Designing a minibinder against a gamma-glutamylcyclotransferase AIG2-like domain

The target is a gamma-glutamylcyclotransferase AIG2-like domain-containing protein from Balneolaceae, and the sequence used may be just one domain of it.

Target sequence: MNDRYIVVYGLLKSMYDNEAAVFVRKHCRLVGEATFPGYLYDLENYPGVIYDEDSPFTVFGELFQITGDRVALTSFLDEFENVGPRFEHPNEYRKEVIPVTVGDKIYEASCYLYNRNPDGLKLIESGRYENIHGTRK

The binder, of 93 residues, starts as: RIVEISLGRFSVEVDEDEVEIFYDGREIEVERSEFKGRKMASVRITDEDGSELYFFLSRERLSADNIFRVSAFLLIIDDDDVEESTVSFIVRF

Predicted structure:
């Protein structure tokens, strides 16, 4: 059950039309807007997130339920996010399961969390990534 | 100057400026985009036996000296089976 959800907070959100975002919507059903405590950083052309249950900031994302083949989805997304041993170490993102809230329910969802030192990065205090650099229509 | 790549029934001719993707030897139209600083070209094909094939090629410039990381990824989905293939290398154009 806990590996049946992904939460996205950046370029994979439903507002974007890049190939990975489209692949997510083809193989998943959007459940709703998700929130979790953490820090959303602006990496200029895309975002990164750190999960921290003690953060005073709320990150806003989208929860998707996997309806297609889970292995196909995760293989595709890992390739797009450059996650794995053949990519530069440390990988820029790491995949972890985190608790997120949609409405009054809590879900365990896989998330691509920022995996490098965030020092010097610009914090997006609103917790919402809406940058047009991500090929938004 | 042009680098050629083959992966499954796909082949690619690529240089610093252009990418052409072929399926069974015929050039096909591809979606072009940019994802996290990488130039992407992708296509989805439903094969005659009903398999779905997802192919994408990315180019990432690593230096001002025309050094790029080139990666190709092929995902084949057929009902109960998922197959993936990759090739990745660094090249100077």
């Amino acid at each position: 059950m806990n590996d049946r959800y992904i939460v996205v907070y950046g370029l994979l959100k439903s507002m974007y039309d890049n190939e990975a975002a489209v692949f997510v919507r083809k193989h998943c059903r959007l459940v709703g807007e998700a929130t979790f405590p953490g820090y959303l950083y602006d990496l200029e052309n895309y975002p990164g997130v750190i999960y921290d249950e003690d953060s005073p900031f709320t990150v806003f994302g989208e929860l998707f339920q996997i309806t297609g083949d889970r292995v196909a989805l995760t293989s595709f997304l890992d390739e797009f996010e450059n996650v794995g041993p053949r990519f530069e170490h440390p990988n820029e993102y790491r995949k972890e399961v985190i608790p997120v809230t949609v409405g009054d329910k809590i879900y365990e969802a896989s998330c691509y969390l920022y995996n490098r030192n965030p020092d010097g990065l610009k914090l997006i205090e609103s917790g919402r990534y809406e940058n047009i650099h991500g090929t938004r229509k | 100057r042009i680098v050629e790549i083959s992966l499954g029934r796909f082949s690619v001719e690529v240089d610093e400026d252009e990418v052409e993707i072929f399926y069974d030897g015929r050039e096909i139209e591809v979606e072009r985009s940019e994802f996290k600083g990488r130039k992407m070209a992708s296509v989805r094909i439903t094969d005659e036996d009903g398999s779905e094939l997802y192919f994408f090629l990315s180019r990432e410039r690593l230096s001002a000296d025309n050094i790029f990381r080139v990666s190709a990824f092929l995902l084949i989905i057929d009902d109960d089976d998922v197959e993936e293939s990759t090739v990745s290398f660094i090249v100077r154009f």

The site consists mostly of helices and loops. The target's Phe23, Phe76 and Phe80 offer nonpolar surface amid charged residues such as Glu19, Lys26, Glu79 and Glu81, and the binder meets them mainly with its strands. All structures and binding outcomes here are computed predictions, with nothing measured at the bench.

Every change is to the binder, and each variant is built on and compared with the running best, initially the starting design.

Q: What does Arg32→Gln/Lys36→Glu do? Arg32 has no steady contact. Lys36, in a loop, lies against the target's Leu11, Tyr46 and Tyr93, hydrogen-bonds to Tyr93 and forms a salt bridge with Glu81.

A: Predicted affinity decreases sharply, and no reliable complex emerges. Putting a negative charge beside the target's Glu81 is a likely cause, though the two changes are not separated.

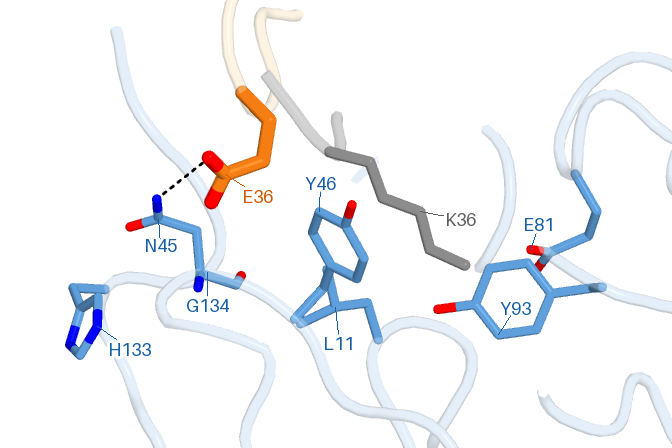
Lys36→Glu near the target's Leu11, Tyr46, Glu81 and Tyr93, with the old side chain gray, the new one orange and target residues blue. Each close-up shows one of several predicted models, with close polar atoms joined by dashes; the text counts only contacts that most of the models share.

Q: How does Glu52→Tyr/Leu75→Trp fare? Glu52 forms a salt bridge with the target's Lys26, and Leu75 rests on its Phe23 and Phe76.

A: It is predicted to bind far more weakly, and its placement is uncertain. Tyrosine gives up the charge pair, and tryptophan may be too bulky for the space leucine fills.

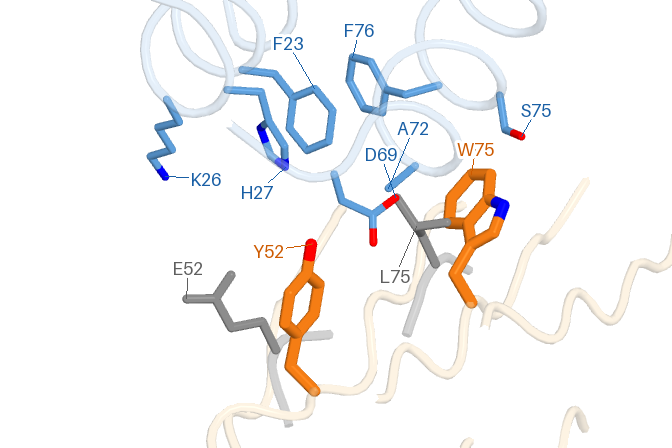
Glu52→Tyr/Leu75→Trp with the target's Phe23, Lys26 and Phe76.

Q: What about Arg32→Tyr/Phe35→Val? Arg32 has no regular partner, while Phe35 touches the target's Leu11, Leu12, Asn18, Ala20 and Phe80.

A: The pair is predicted to diminish binding, and leaves no dependable structure to inspect. Valine probably cannot span the largely nonpolar patch that the ring covers.

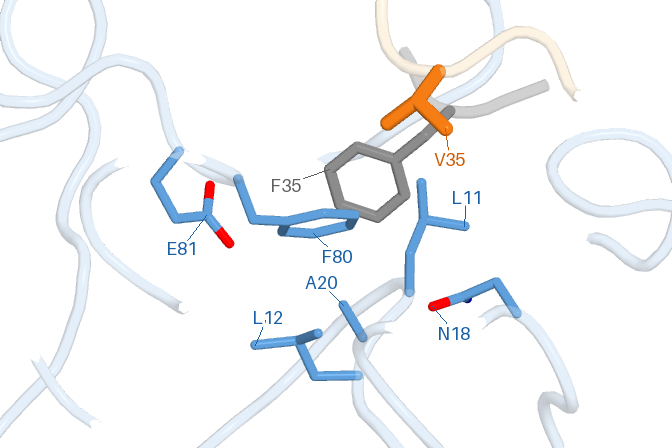
Phe35→Val among the target's Leu11, Leu12, Asn18 and Phe80.

Q: Tyr54 sits against the target's Phe23 and Phe76 and hydrogen-bonds to Lys26, while Phe73 contacts the target's Phe76 and Glu79. What follows from Tyr54→Trp/Phe73→Lys?

A: A large decrease in predicted affinity, with the binding arrangement unresolved. Lysine might pair with Glu79, but it removes one ring from the target's Phe76 while tryptophan reshapes another and drops the hydroxyl. Either could be costly.

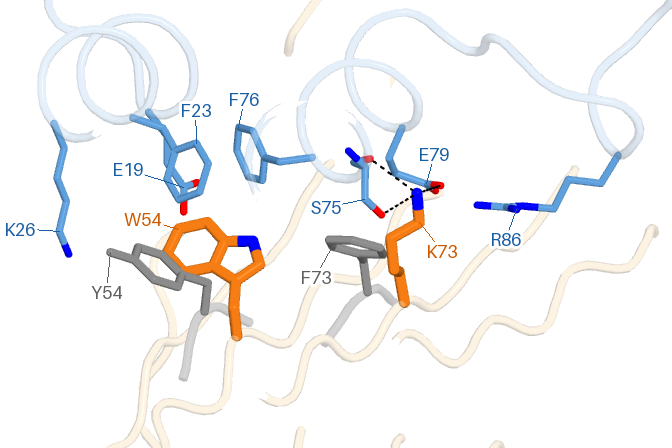
Tyr54→Trp/Phe73→Lys beside the target's Phe23, Lys26, Phe76 and Glu79.

Q: What happens with Met40→Phe/Arg44→His? Met40 leans on the target's Phe80, and Arg44 sits near a like charge, the target's Lys26.

A: The pair is predicted to be tolerated, with no clear gain, so the starting design stays. Phe40 keeps the Phe80 contact, His44 only grazes Lys26, and the binder's Phe35 picks up the target's Glu81. Position 40 seems to accept different nonpolar shapes, and easing the repulsion brings no visible benefit.

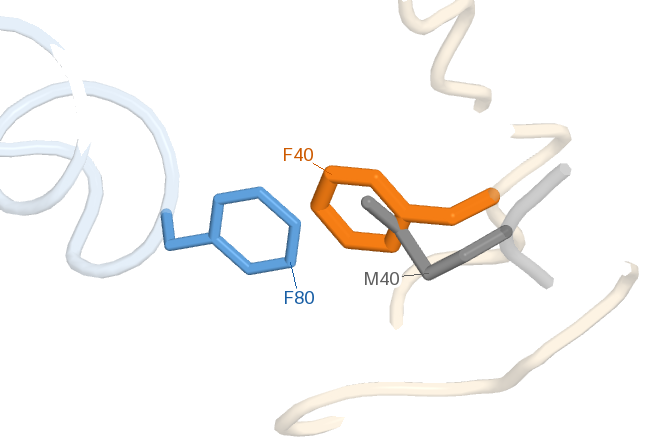
Met40→Phe next to the target's Phe80.

Q: And Phe35→Lys/Arg44→Trp? This replaces the ring against the target's Leu11, Leu12 and Phe80, and the arginine near its Lys26.

A: It is predicted to be very damaging, and the binder finds no convincing position. Burying a charge among nonpolar residues is probably expensive, although the bulky tryptophan may contribute.

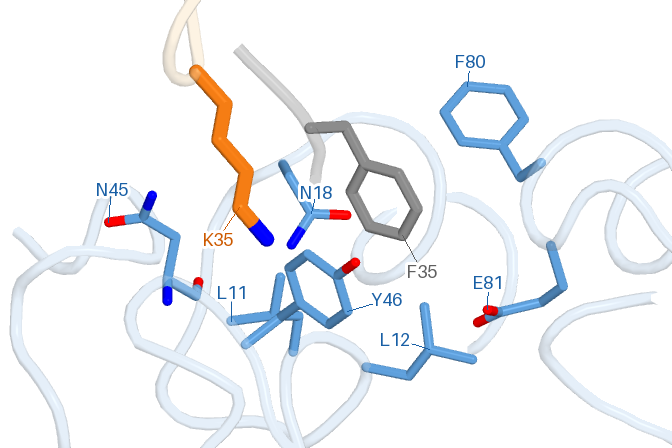
Phe35→Lys, overlaid on the earlier design's pose, with the target's Leu11, Leu12 and Phe80.

Q: Where does Arg32→Leu/Glu52→Ile lead? Arg32 makes no lasting contact, and Glu52 pairs with the target's Lys26.

A: Predicted affinity decreases, and the modelled complex is too uncertain to read. The lost salt bridge is one possible reason, but an indirect role for Arg32 cannot be excluded.

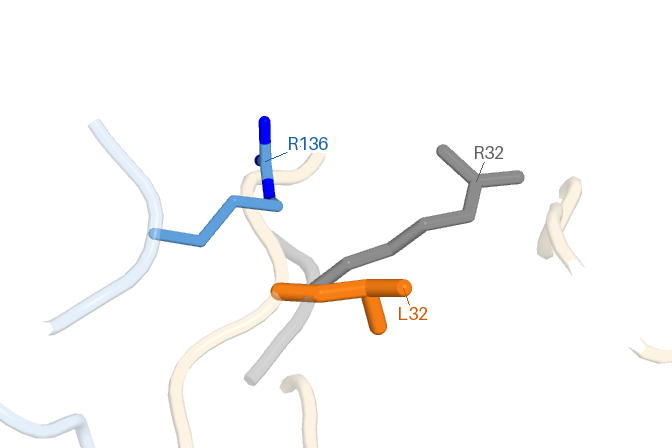
Arg32→Leu with the target's Arg136.

Q: What comes of Phe35→Ile/Glu52→His? Phe35 covers the target's patch around Leu11, Leu12 and Phe80, and Glu52 is the partner of its Lys26.

A: The variant is predicted to bind much more weakly, with no trustworthy placement. Isoleucine is nonpolar but lacks the ring's reach, and histidine offers no negative charge, so two interactions may suffer at once.

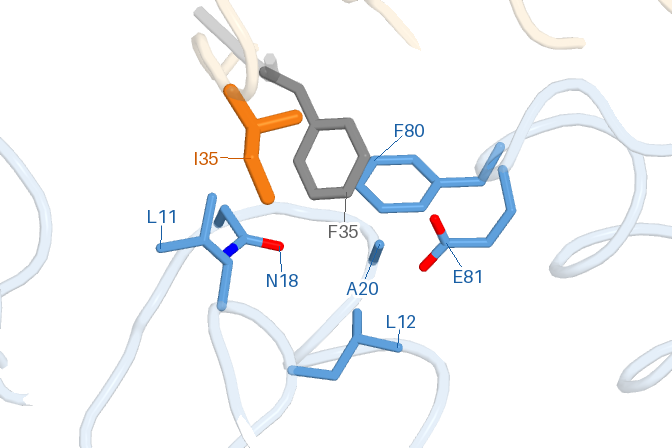
Phe35→Ile facing the target's Leu11, Leu12, Asn18 and Phe80.

Q: The binder's Thr86 lies against the target's Arg86, which the binder's Ser88 only brushes. What does Thr86→Ala/Ser88→Leu do?

A: It is predicted to boost binding greatly, and both changes enter the running best. Leu88 packs against the target's Arg86 and Phe87, while Ala86 only skims Glu79 and Arg86. Elsewhere, the binder's Arg69 reaches Phe87, its Phe35 adds Glu81, and its Arg38 trades a hydrogen bond to Asn82 for packing. Closer seating against this target loop may explain the gain, but neither change can be credited alone.

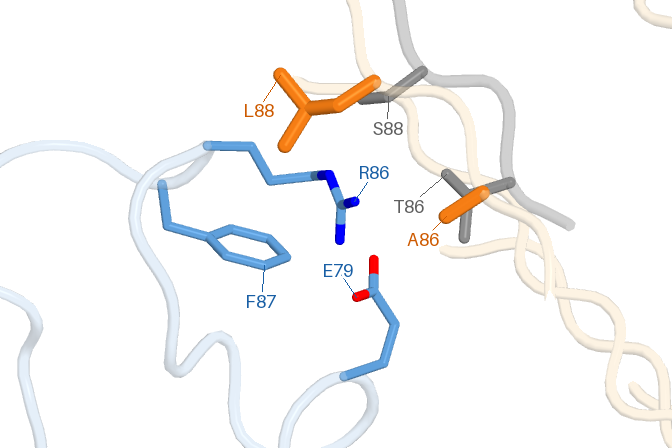
Thr86→Ala/Ser88→Leu by the target's Glu79, Arg86 and Phe87.

Q: How does Met40→Val/Ser58→Lys compare? Met40 contacts the target's Phe80, and Ser58 has no consistent partner.

A: This variant is predicted to bind more tightly and becomes the running best, carrying all four changes. Val40 still meets Phe80, and Lys58 hydrogen-bonds to the target's Asn82 and the backbone of Glu79. The long lysine plausibly reaches acceptors that serine cannot, though valine, which suits strands, may help too.

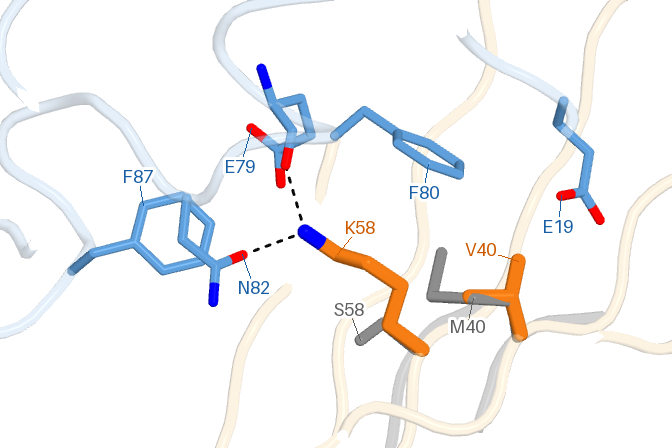
Met40→Val/Ser58→Lys with the target's Glu79, Phe80 and Asn82.

Q: What is the effect of Arg44→His/Phe56→Met? Arg44 neighbors the target's Lys26, and Phe56 lies across its Phe76, Glu79 and Phe80.

A: Predicted affinity decreases steeply. Met56 touches the same three residues and His44 hardly meets Lys26, but the binder's Val40, Ser42 and Leu75 lose their packing with Phe80, Glu19 and Phe23, respectively. Since His44 appeared in a tolerated variant, suspicion falls on methionine, which may support the surrounding interface less well than a rigid ring.

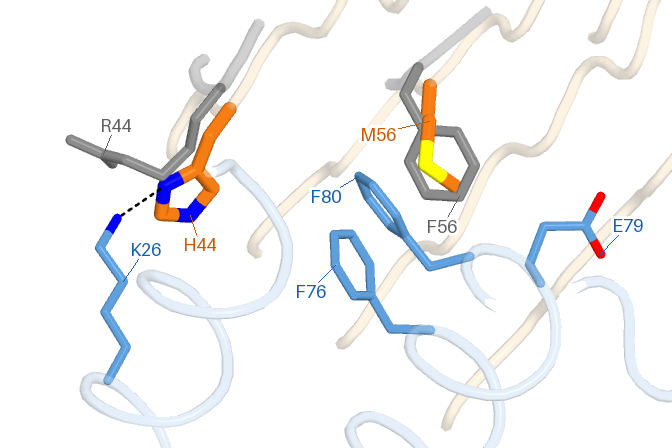
Arg44→His/Phe56→Met near the target's Lys26, Phe76, Glu79 and Phe80.

Q: What about Arg44→His/Leu88→Thr? Arg44 again starts near the target's Lys26, and Leu88 rests on its Arg86 and Phe87.

A: Predicted affinity is essentially unchanged, and the running best is kept. His44 makes only slight contact with Lys26. Thr88 loses Phe87 but packs against Arg86 and hydrogen-bonds to it, which may compensate. Leucine thus seems not to be the only workable choice here.

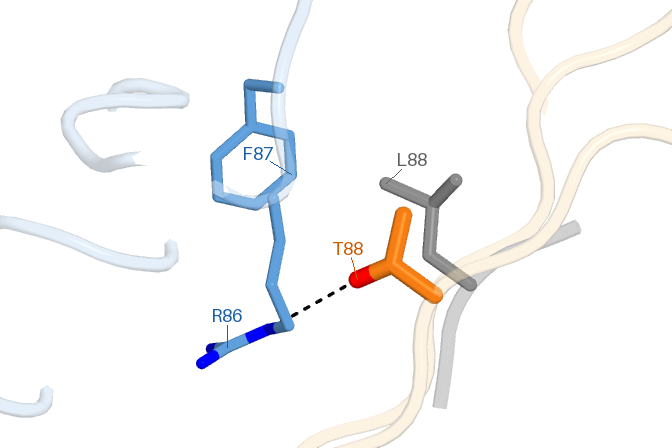
Leu88→Thr beside the target's Arg86 and Phe87.

Q: Glu31 scarcely reaches the target's Glu19, while Phe56 contacts its Phe76, Glu79 and Phe80. How does Glu31→Leu/Phe56→Met turn out?

A: It is predicted to be severely damaging, and yields no credible complex. A second decline involving Met56 strengthens the case for the ring, though Leu31 could share the blame.

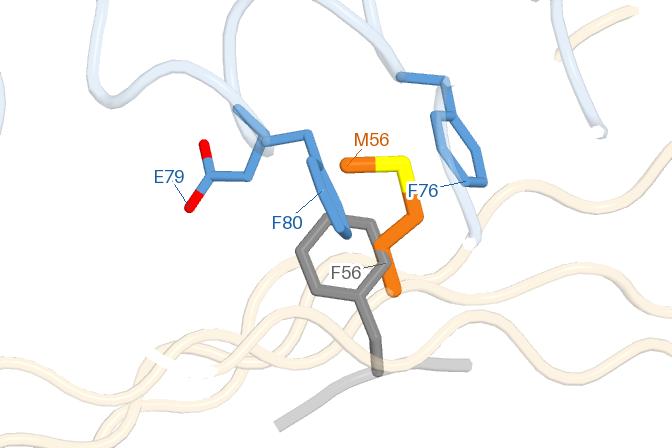
Phe56→Met, superposed on the earlier design's pose, with the target's Phe76, Glu79 and Phe80.

Q: What does Phe73→Leu/Phe89→Tyr bring? Phe73 now touches the target's Ser75, Phe76 and Glu79, and Phe89 has no steady contact.

A: Much weaker predicted binding. Leu73 keeps only Glu79, and Tyr89 finds no partner. The binder's Tyr54 also loses Phe76, its Phe35 swaps Leu11 for Ala20, and its Ser42 stops packing on Glu19. New contacts from its Lys58 and Ser71 to Glu79 do not make up the difference. Uncovering the target's Phe76 is the likeliest cause.

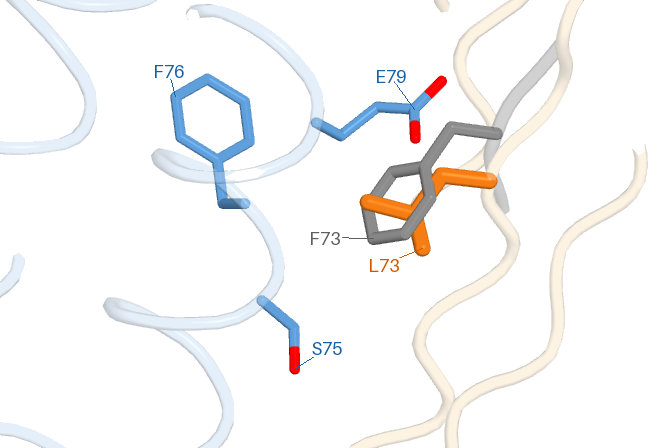
Phe73→Leu with the target's Ser75, Phe76 and Glu79.

Q: And Phe35→Val/Phe56→Met? Phe35 now contacts the target's Leu11, Leu12, Asn18, Phe80 and Glu81, and Phe56 its Phe76, Glu79 and Phe80.

A: The pair is predicted to diminish binding. Val35 retains only Phe80, as expected of a short side chain, while Met56 keeps its neighbors. The binder's Val40 loses Phe80 and its Arg69 loses Phe87, although its Lys58 gains a salt bridge with Glu79 and its Glu84 a hydrogen bond to Ser75. The contacts do not clearly explain why this decline is milder than the others involving Met56.

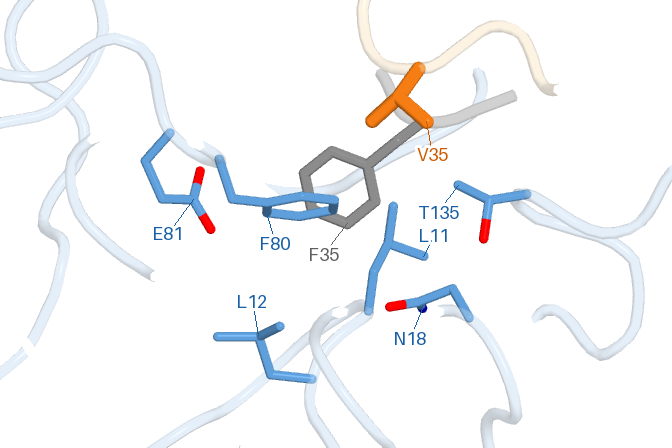
Phe35→Val near the target's Leu11, Leu12, Phe80 and Glu81.

Q: What follows from Lys36→Tyr/Tyr54→Arg? Lys36 meets the target's Leu11, Tyr46, Glu81 and Tyr93, and Tyr54 its Phe23, Lys26 and Phe76.

A: Predicted affinity decreases heavily, and where the binder sits is unclear. Tyrosine cannot form the salt bridge to Glu81, and arginine would replace aromatic packing with a positive charge near Lys26. Both are plausible penalties.

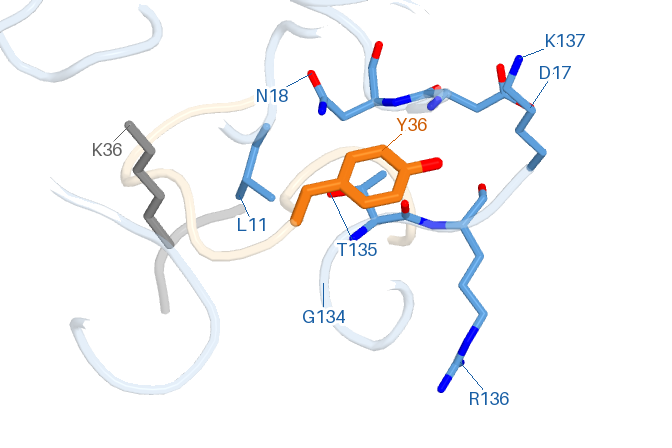
Lys36→Tyr, placed on the earlier design's pose, with the target's Leu11, Asp17 and Asn18.

Q: What happens with Ser33→Asp/Glu52→Ala? Ser33 hydrogen-bonds to the target's Glu19, and Glu52 by now only brushes its Lys26.

A: The variant is predicted to bind far more weakly. Asp33 packs against Asn18 and hydrogen-bonds to the backbone of Glu19, while Ala52 has no steady contact. The binder's Arg44 moves away from Lys26, its Phe73 loses Phe76 and its Leu75 loses Phe23. An acid beside Glu19 may shift the binder, though losing Glu52 could also matter.

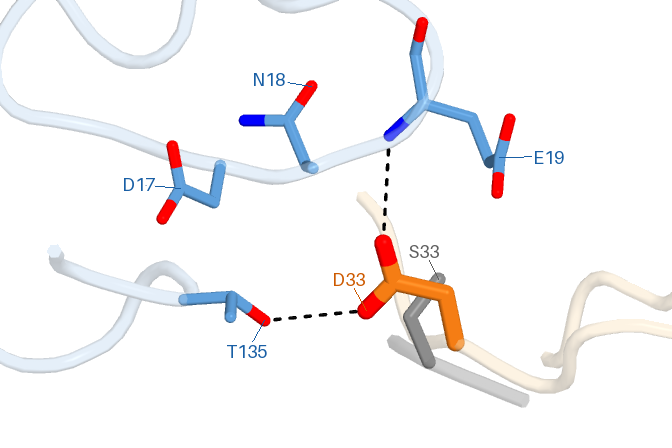
Ser33→Asp by the target's Asp17, Asn18 and Glu19.

The best design overall carries Met40→Val/Ser58→Lys/Thr86→Ala/Ser88→Leu. It is predicted to bind far more tightly than the starting design, with a confidently modelled interface.

Its sequence is: RIVEISLGRFSVEVDEDEVEIFYDGREIEVERSEFKGRKVASVRITDEDGSELYFFLKRERLSADNIFRVSAFLLIIDDDDVEESAVLFIVRF

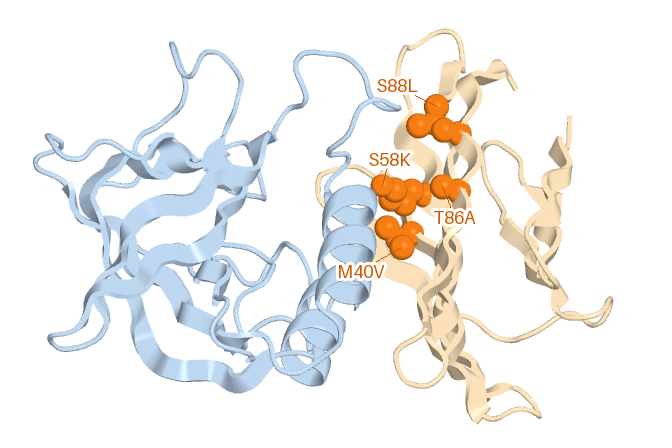
The final complex, with the target pale blue, the binder pale orange and side chains that differ from the start shown as orange spheres.

What does this target want? Because changes come in pairs, the lessons for single positions are inferences. The predictions favor an aromatic center: the binder's Phe35 against the target's Leu11, Leu12 and Phe80, and its Tyr54, Phe56 and Phe73 around the target's Phe76, with Leu75 alongside. Binder position 40 accepts nonpolar side chains of several sizes against Phe80.

Around that center, they favor matched polar groups: the binder's Lys36 at the target's Glu81 and Tyr93, its Ser33 and Ser42 at Glu19, and its Lys58 at Asn82 and the Glu79 backbone. Glu52 is worth keeping, since every variant replacing it declines, although its final contact is slight. At the target's Arg86 and Phe87 loop, they favor the binder's Ala86 with leucine or threonine at 88.

The predictions argue against shrinking or charging the central rings, crowding positions 54 and 75 with tryptophan, and placing acids next to the target's Glu19 or Glu81. The modelled gains come from variants that add contacts at the rim while leaving the aromatic center intact.